Variants of an antibody Fv against a YgiT-type zinc finger protein

The target was a bacterial YgiT-type zinc finger domain-containing protein: MTDQEQCAFCGNTHLTAKTTRYLHQAQGEMLIVEHVPCIECDFCGEQYFDVQVLKQIEADHQAINEHRKQPARFVKVAVDEFRAA

Starting Fv, numbered sequentially along each chain (H: heavy, L: light; target residues have no prefix): VH: QVQLVESGGGVVRPGRSLRLSCAASGFTFSFRSMNWVRQAPGKGLEWVAYISAYGGDTYYRDSVKGRFTISRDDSKNTLYLQMNSLRTEDTAVYYCARDMFWSPSFDIYADGLGVWGLGTTVTVSS VL: DIVMTQSPLSLSVTPGEPASISCRSSQSVVSSSGNNYLDWYLQKPGHSPQLLIYLASKRFSGVPDRFSGSGSGTEYTLKISRVEAEDVGVYYCMQDLEFPFTFGQGTKLEIK

Predicted starting complex, target first:
């Protein structure tokens, strides 16, 4: 088992490189990042990211919050409260 | 078996060039970001260079910028370090090392240099 | 560059006794998301380095639970609850928050 790379979640050996939409949440704030490179398990769908990619997302989010960088766009997000029927 | 094996070290005069290779096996090399780390005789560890798995982004320590080039050939599962204009202070054992992955399901799966090669020795002397 | 300073640079420990190694960074190694990008490595005599602890406190696969990491900001500690003969070697902290990645000077651990 140590001789082959496997999905850490399910053990499957079929992984595919792709890009994905990543939702980054930190300190109560949200950022959507498009086209983030990852490796996805073909069986269970678990996604794996290079740590340097995630560090860049962290830095970009901080820069946006500190007004040192402008995001590409903003989207409206509906917020609702759970109500018993 | 996950394995990294360096080669291409040797004894050279200052100003000359060497190319180091790191042969990878037992994992999908093209998915993994890679590093070179060196250790001068009797000294501590020193990070040298990084290359990303995607897009080939590269980073270097200042003392080697413009002289060293990290590269990879994913079809050969091989990492390279081209070392030009070598100086005596470049004398060291050179290790290749593989970055870890992160997964949302494990929160932060791993960080750091989880797999290391055996090292190859470069000696730069007159 | 972030300078990593280890203390002590050398220590000699009786088998079965605890050991503690500290690492101080010249600036914070904590990301905006609260992740502590601080690793610990062991280099046994004649061997390549091996990862022990990542993100300040998480044990790498196969590392015994007698190894633990703690700390935040600029101050970090590696503890070995009961030192064994196989723990001999040089311990390094490293920050990988930002390039260039930087190591501490190393702490040599020996058995009395």

Every structure and binding outcome here came from computation, not experiment.

The first variant carried H:F106L in CDR-H3. The starting design could not be placed reliably on the target, so the phenylalanine had no assignable contacts. The variant was predicted to perform on par with the start. Its placement was equally uncertain, and the start remained the template, the best design so far.

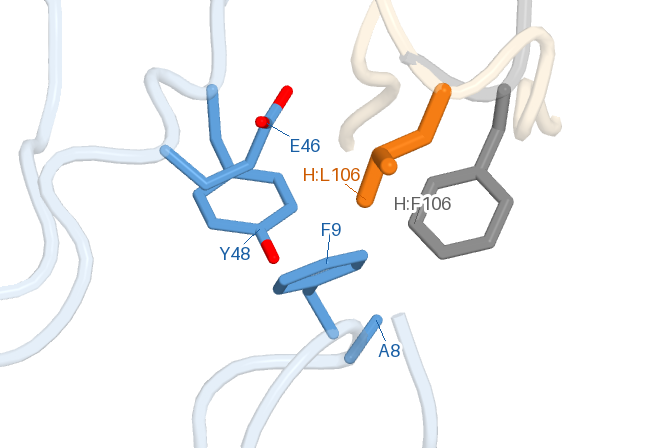
H:F106L near target A8, F9, E46 and Y48, with the old side chain gray, the new one orange and target residues blue. The close-ups each come from a single predicted structure, whose polar contacts are dashed; the text follows the consensus of the predictions, so the two can differ.

H:M100G replaced a CDR-H3 methionine whose contacts were likewise undefined. The variant was a better predicted binder and became the template. The complex now had a defined arrangement, with a backbone-to-backbone hydrogen bond between H:G100 and V51. Removing the side chain probably gave the loop the room or flexibility to approach the target.

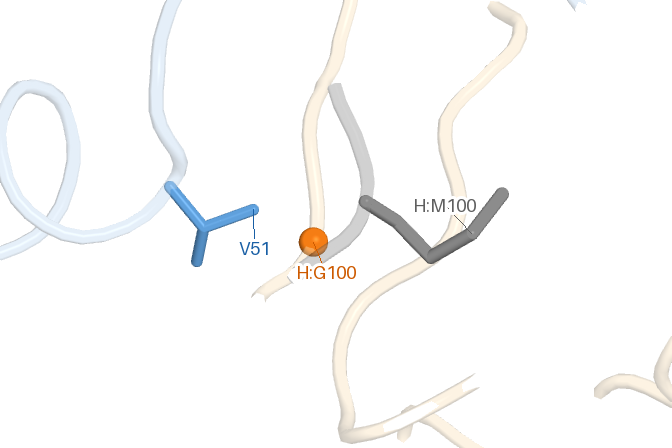
H:M100G beside target V51.

Next came H:F31M in CDR-H1 with H:F101V in CDR-H3. H:F31 had rested against M1 and I39, and H:F101 against M1 and Y48. The computed outcome was a decline in binding. The methionine lay against A17, P37, C38 and I39, while the valine kept only Y48. The H:R98 salt bridge to D3 and the H:Y54 contact with D50 also disappeared. Losing aromatic cover over M1 may have mattered, though neither replacement was tested alone.

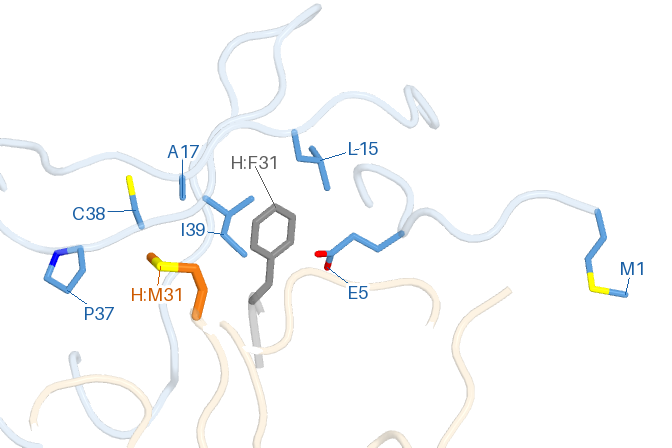
H:F31M among target M1, A17, P37, C38 and I39.

H:Y54H in CDR-H2 was paired with H:S103N in CDR-H3. The tyrosine had touched P37, D50 and V53; the serine had hydrogen-bonded to E46 and the Q47 backbone and leaned on Y48. The result was no real change in predicted binding, and neither was kept. Asparagine reproduced the serine's contacts, while histidine retained only P37, suggesting that the tyrosine's wider reach added little.

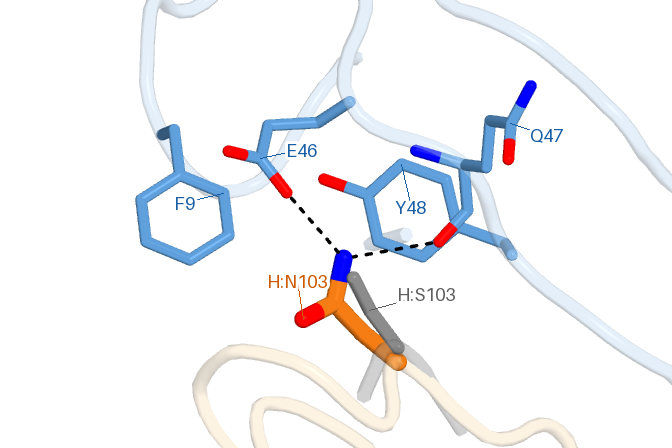
H:S103N near target E46, Q47 and Y48.

H:A53S in CDR-H2 was combined with H:F106L. The alanine had made no lasting contact, and the phenylalanine had packed against A8, F9 and E46. Binding was expected to rise, and both replacements entered the template. The serine grazed D50, the leucine kept F9 and E46, and H:F27 gained contact with E5. A hydroxyl near an acid or a better-fitting hydrophobic side chain could have helped; this variant did not separate them.

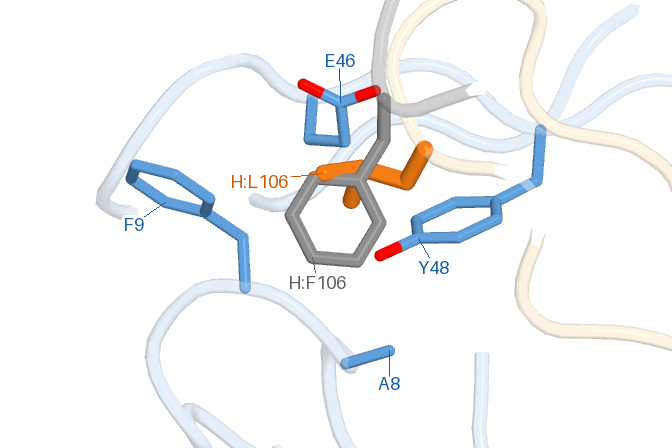
H:F106L beside target A8, F9, E46 and Y48.

H:F101A and H:W102Y altered adjacent CDR-H3 aromatics. H:F101 had contacted M1, I39, Y48, F49 and D50, while H:W102 had touched L54 and shared a backbone hydrogen bond with F49. Against the target, the variant was predicted to perform far worse than the template. The tyrosine preserved the tryptophan's contacts, but the alanine only brushed F49 and V51. Nearby packing on D3, E5 and L15 was lost, although hydrogen bonds to D50 appeared. Emptying the space filled by H:F101 seemed the likelier cause, but was not isolated.

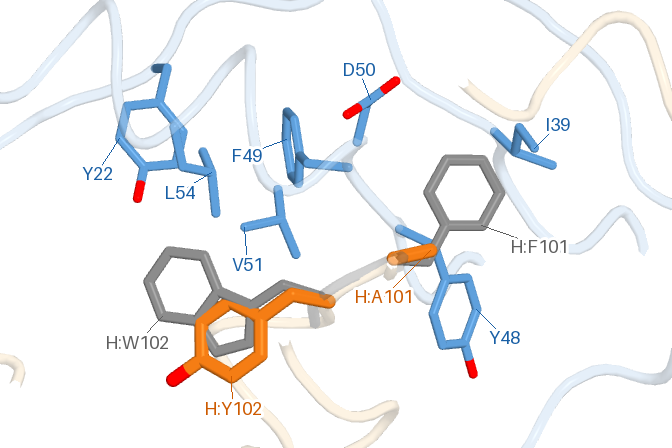
H:F101A and H:W102Y among target I39, Y48, F49, V51 and L54.

H:F101Y changed the same phenylalanine, together with H:Y109L at a CDR-H3 tyrosine that had scarcely reached L54. This variant was a far better predicted binder and became the template. H:Y101 packed against M1 and Y48 and hydrogen-bonded to the M1 backbone, while H:L109 settled onto V51 and L54. H:R32 gained a salt bridge to D3, H:F27 shifted from E5 to D3, and contacts around D50 rearranged. Plausibly the hydroxyl anchored the ring and the leucine suited the helix's hydrophobic face, but the credit belonged to the pair.

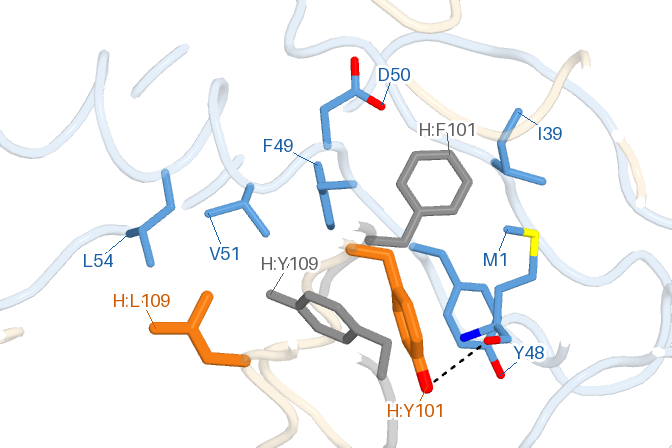
H:F101Y and H:Y109L with target M1, Y48, V51 and L54.

H:T28R and H:S33G both lay in CDR-H1, where the threonine had touched E5 and the serine had grazed D50. The computed outcome was no change in binding, so the template stood. Arginine kept E5 and hydrogen-bonded to the T13 backbone; glycine stayed marginal to D50. New hydrogen bonds from CDR-H3 to V51 and Q52 may have been offset by lost contacts at D3 and between H:W102 and V51.

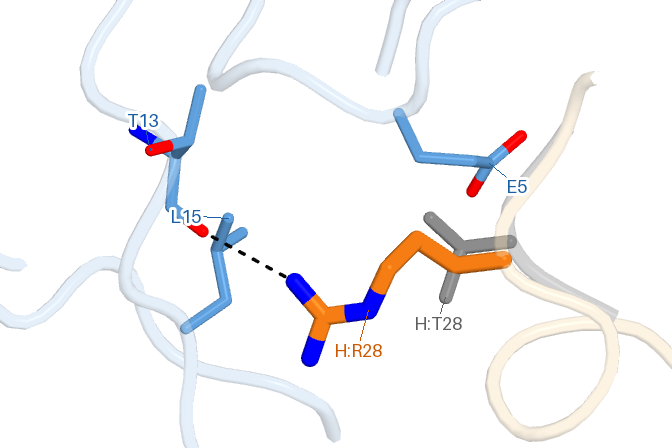
H:T28R near target E5, T13 and L15.

H:F31Y came with L:L97Y in CDR-L3. The phenylalanine had covered M1, L15 and I39, and the leucine had just reached K55. The pair brought no real change in modelled binding. H:Y31 gave up M1 and gained a hydrogen bond to the L15 backbone, L:Y97 remained peripheral, and the H:R32 salt bridge was lost. These exchanges apparently balanced, and the pair was set aside.

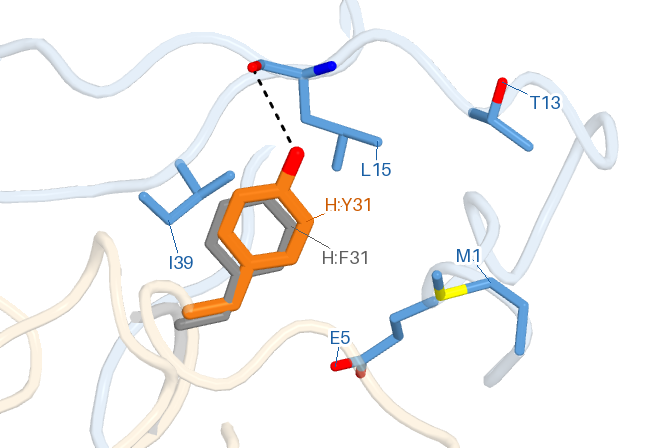
H:F31Y among target M1, L15 and I39.

L:S33D replaced a CDR-L1 serine that had hydrogen-bonded to H24 and E58. Binding was expected to fall, and the serine stayed. The aspartate still lay against E58 but made neither hydrogen bond. Repulsion between the neighboring carboxylates was the likely penalty.

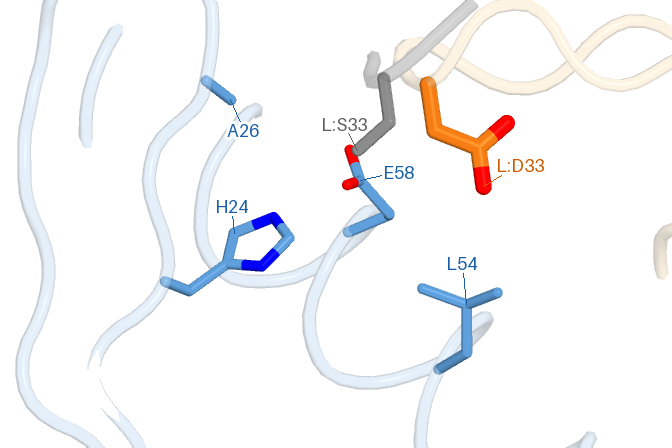
L:S33D beside target H24 and E58.

On the heavy chain, H:S33K replaced the serine at the edge of D50. The variant was predicted to perform far worse than the template. Lysine pressed against D50 and V51 without forming a salt bridge, H:Y54 regained D50, and L:S32 lost Q62. A long, charged side chain may have been costly to bury here, even beside an acid.

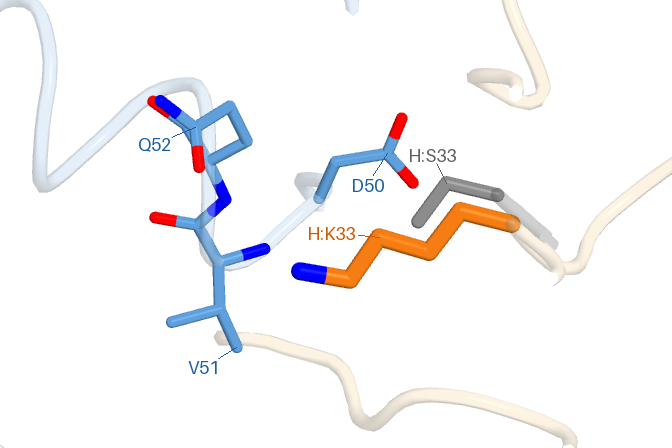
H:S33K near target D50, V51 and Q52.

H:W102Y was next paired with L:S33Y. In this template the tryptophan had packed against Y22, F49, V51 and L54, and the serine had bonded to H24 and E58. The variant was a worse predicted binder. H:Y102 kept the backbone bond to F49 and added a hydrogen bond to Y22, but lost V51. L:Y33 lay over H24, A26 and E58 without hydrogen bonding. Other contacts to D3, V51 and E58 also went. Either the smaller ring in CDR-H3 or the added bulk in CDR-L1 could have been responsible.

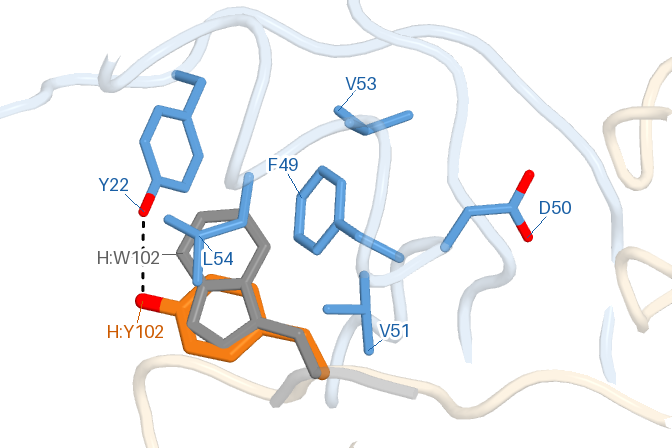
H:W102Y among target Y22, F49, V51 and L54.

H:F27H changed a CDR-H1 phenylalanine that had rested on D3. The computed outcome was no change in binding, and the template was retained. Histidine only skimmed D3, Q4 and E5, the salt bridges from H:R32 and H:R98 to D3 vanished, and H:W102 lost V51. This suggested that the contacts around D3 contributed little.

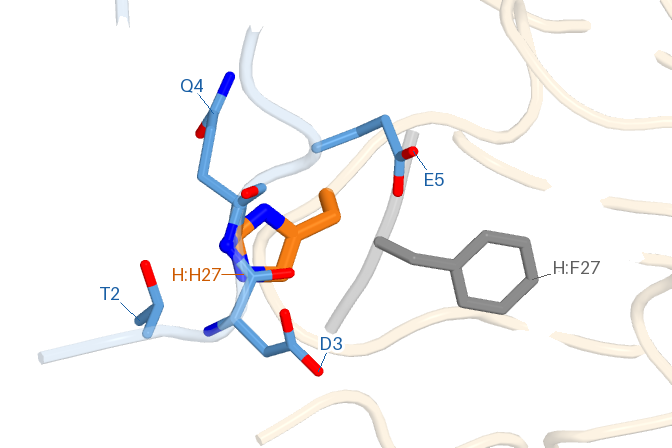
H:F27H near target D3, Q4 and E5.

H:Y59W in CDR-H2 accompanied L:S33G. The tyrosine had grazed Q56, and the serine had bonded to H24 and E58. There was no real change in predicted binding, and neither was adopted. Tryptophan packed against Q52, glycine hardly reached E58, and CDR-H3 lost some packing on V51 and its salt bridge to K55. Either the serine's hydrogen bonds were dispensable or the tryptophan compensated.

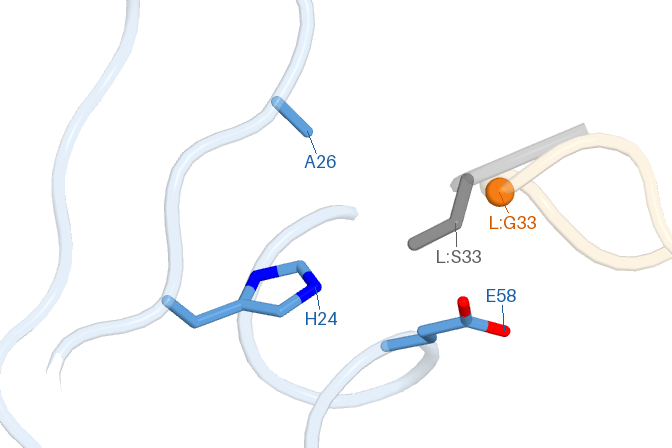
L:S33G beside target H24, A26 and E58.

H:L106F restored the starting residue where leucine had contacted F9, E46 and Y48. Binding was expected to fall, so leucine stayed. Phenylalanine touched A8, F9 and E46 but not Y48, and H:F27 lost D3. Leucine's shape probably fitted better between F9 and Y48, a preference that had not shown in the poorly placed starting design.

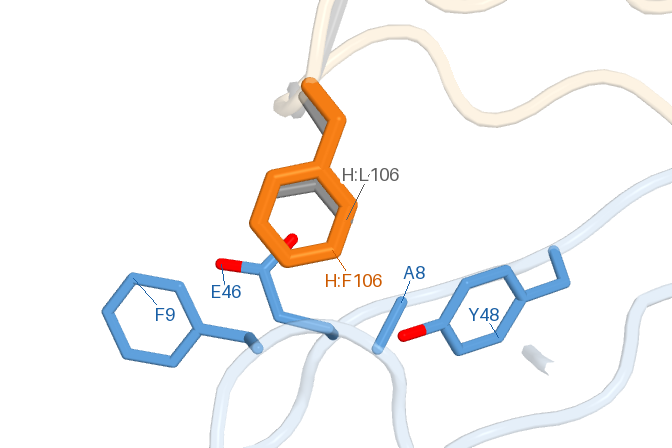
H:L106F among target A8, F9, E46 and Y48.

H:Y54R replaced a tyrosine that by now touched only P37. The variant was predicted to perform on par with the template and was not kept. Arginine lay against A17 instead. Together with the earlier histidine, this pointed to a tolerant position.

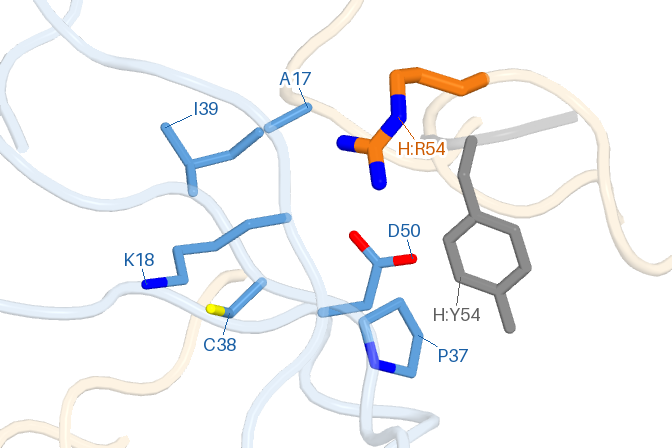
H:Y54R near target A17 and P37.

H:S53I was combined with H:L106I. The serine had hydrogen-bonded to D50 through backbone and side chain, and the leucine had touched F9, E46 and Y48. The variant was a far worse predicted binder. H:I53 merely brushed D50, which bonded to H:S33 instead; H:I106 lost Y48, and CDR-H1 lost contacts with D3. A nonpolar group beside the acid and a branched shape that missed Y48 were both plausible causes.

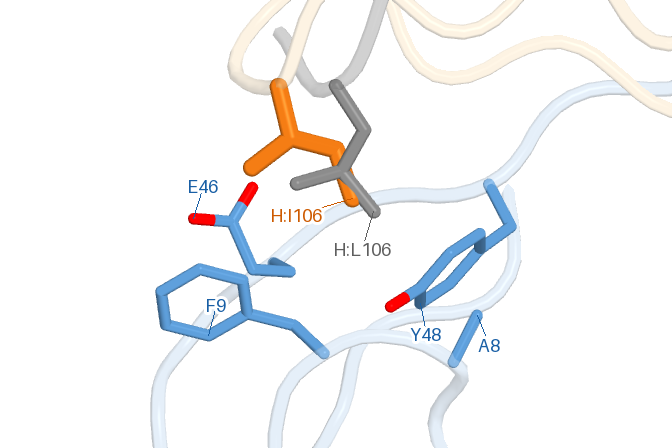
H:L106I beside target F9, E46 and Y48.

The best design overall carried H:A53S, H:M100G, H:F101Y, H:F106L and H:Y109L. Its interface was modelled with confidence, and it was predicted to bind far better than the start.

Final sequence: VH: QVQLVESGGGVVRPGRSLRLSCAASGFTFSFRSMNWVRQAPGKGLEWVAYISSYGGDTYYRDSVKGRFTISRDDSKNTLYLQMNSLRTEDTAVYYCARDGYWSPSLDILADGLGVWGLGTTVTVSS VL: DIVMTQSPLSLSVTPGEPASISCRSSQSVVSSSGNNYLDWYLQKPGHSPQLLIYLASKRFSGVPDRFSGSGSGTEYTLKISRVEAEDVGVYYCMQDLEFPFTFGQGTKLEIK

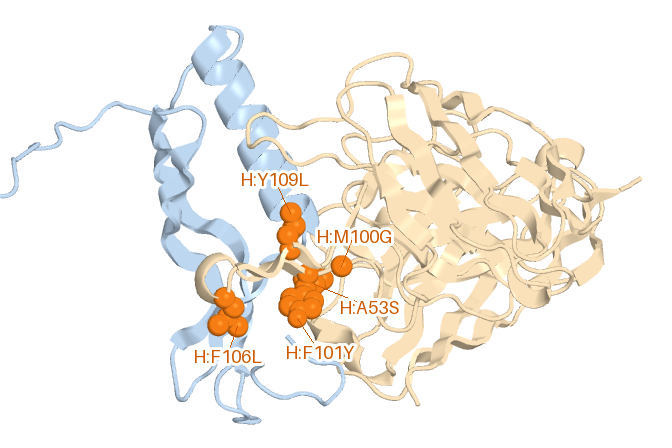
The final complex, with the target pale blue, the binder pale orange and side chains that differ from the start as orange spheres.

The predictions favored a largely hydrophobic CDR-H3 laid along the target's Y48 and F49 strand and the adjoining helix. That meant glycine at H:100, tyrosine at H:101 against M1 and Y48, tryptophan at H:102 over Y22, F49 and L54, and leucines at H:106 for F9 and Y48 and at H:109 for V51 and L54. Of these, only H:100 and H:106 were tested alone.

Around that core, they favored a small hydrogen-bonding residue at H:53 facing D50 and small, uncharged residues at H:33 and L:33. Polar CDR-L1 residues surrounded E58, and H:D111 and L:D96 paired with K55. H:27 and H:54 tolerated change, and the salt bridges to D3 appeared dispensable. The predictions argued against lysine at H:33, an acid at L:33 and phenylalanine at H:106, and, on the evidence of paired replacements only, against shrinking H:101 or H:102, tyrosine at L:33, or isoleucine at H:53 and H:106.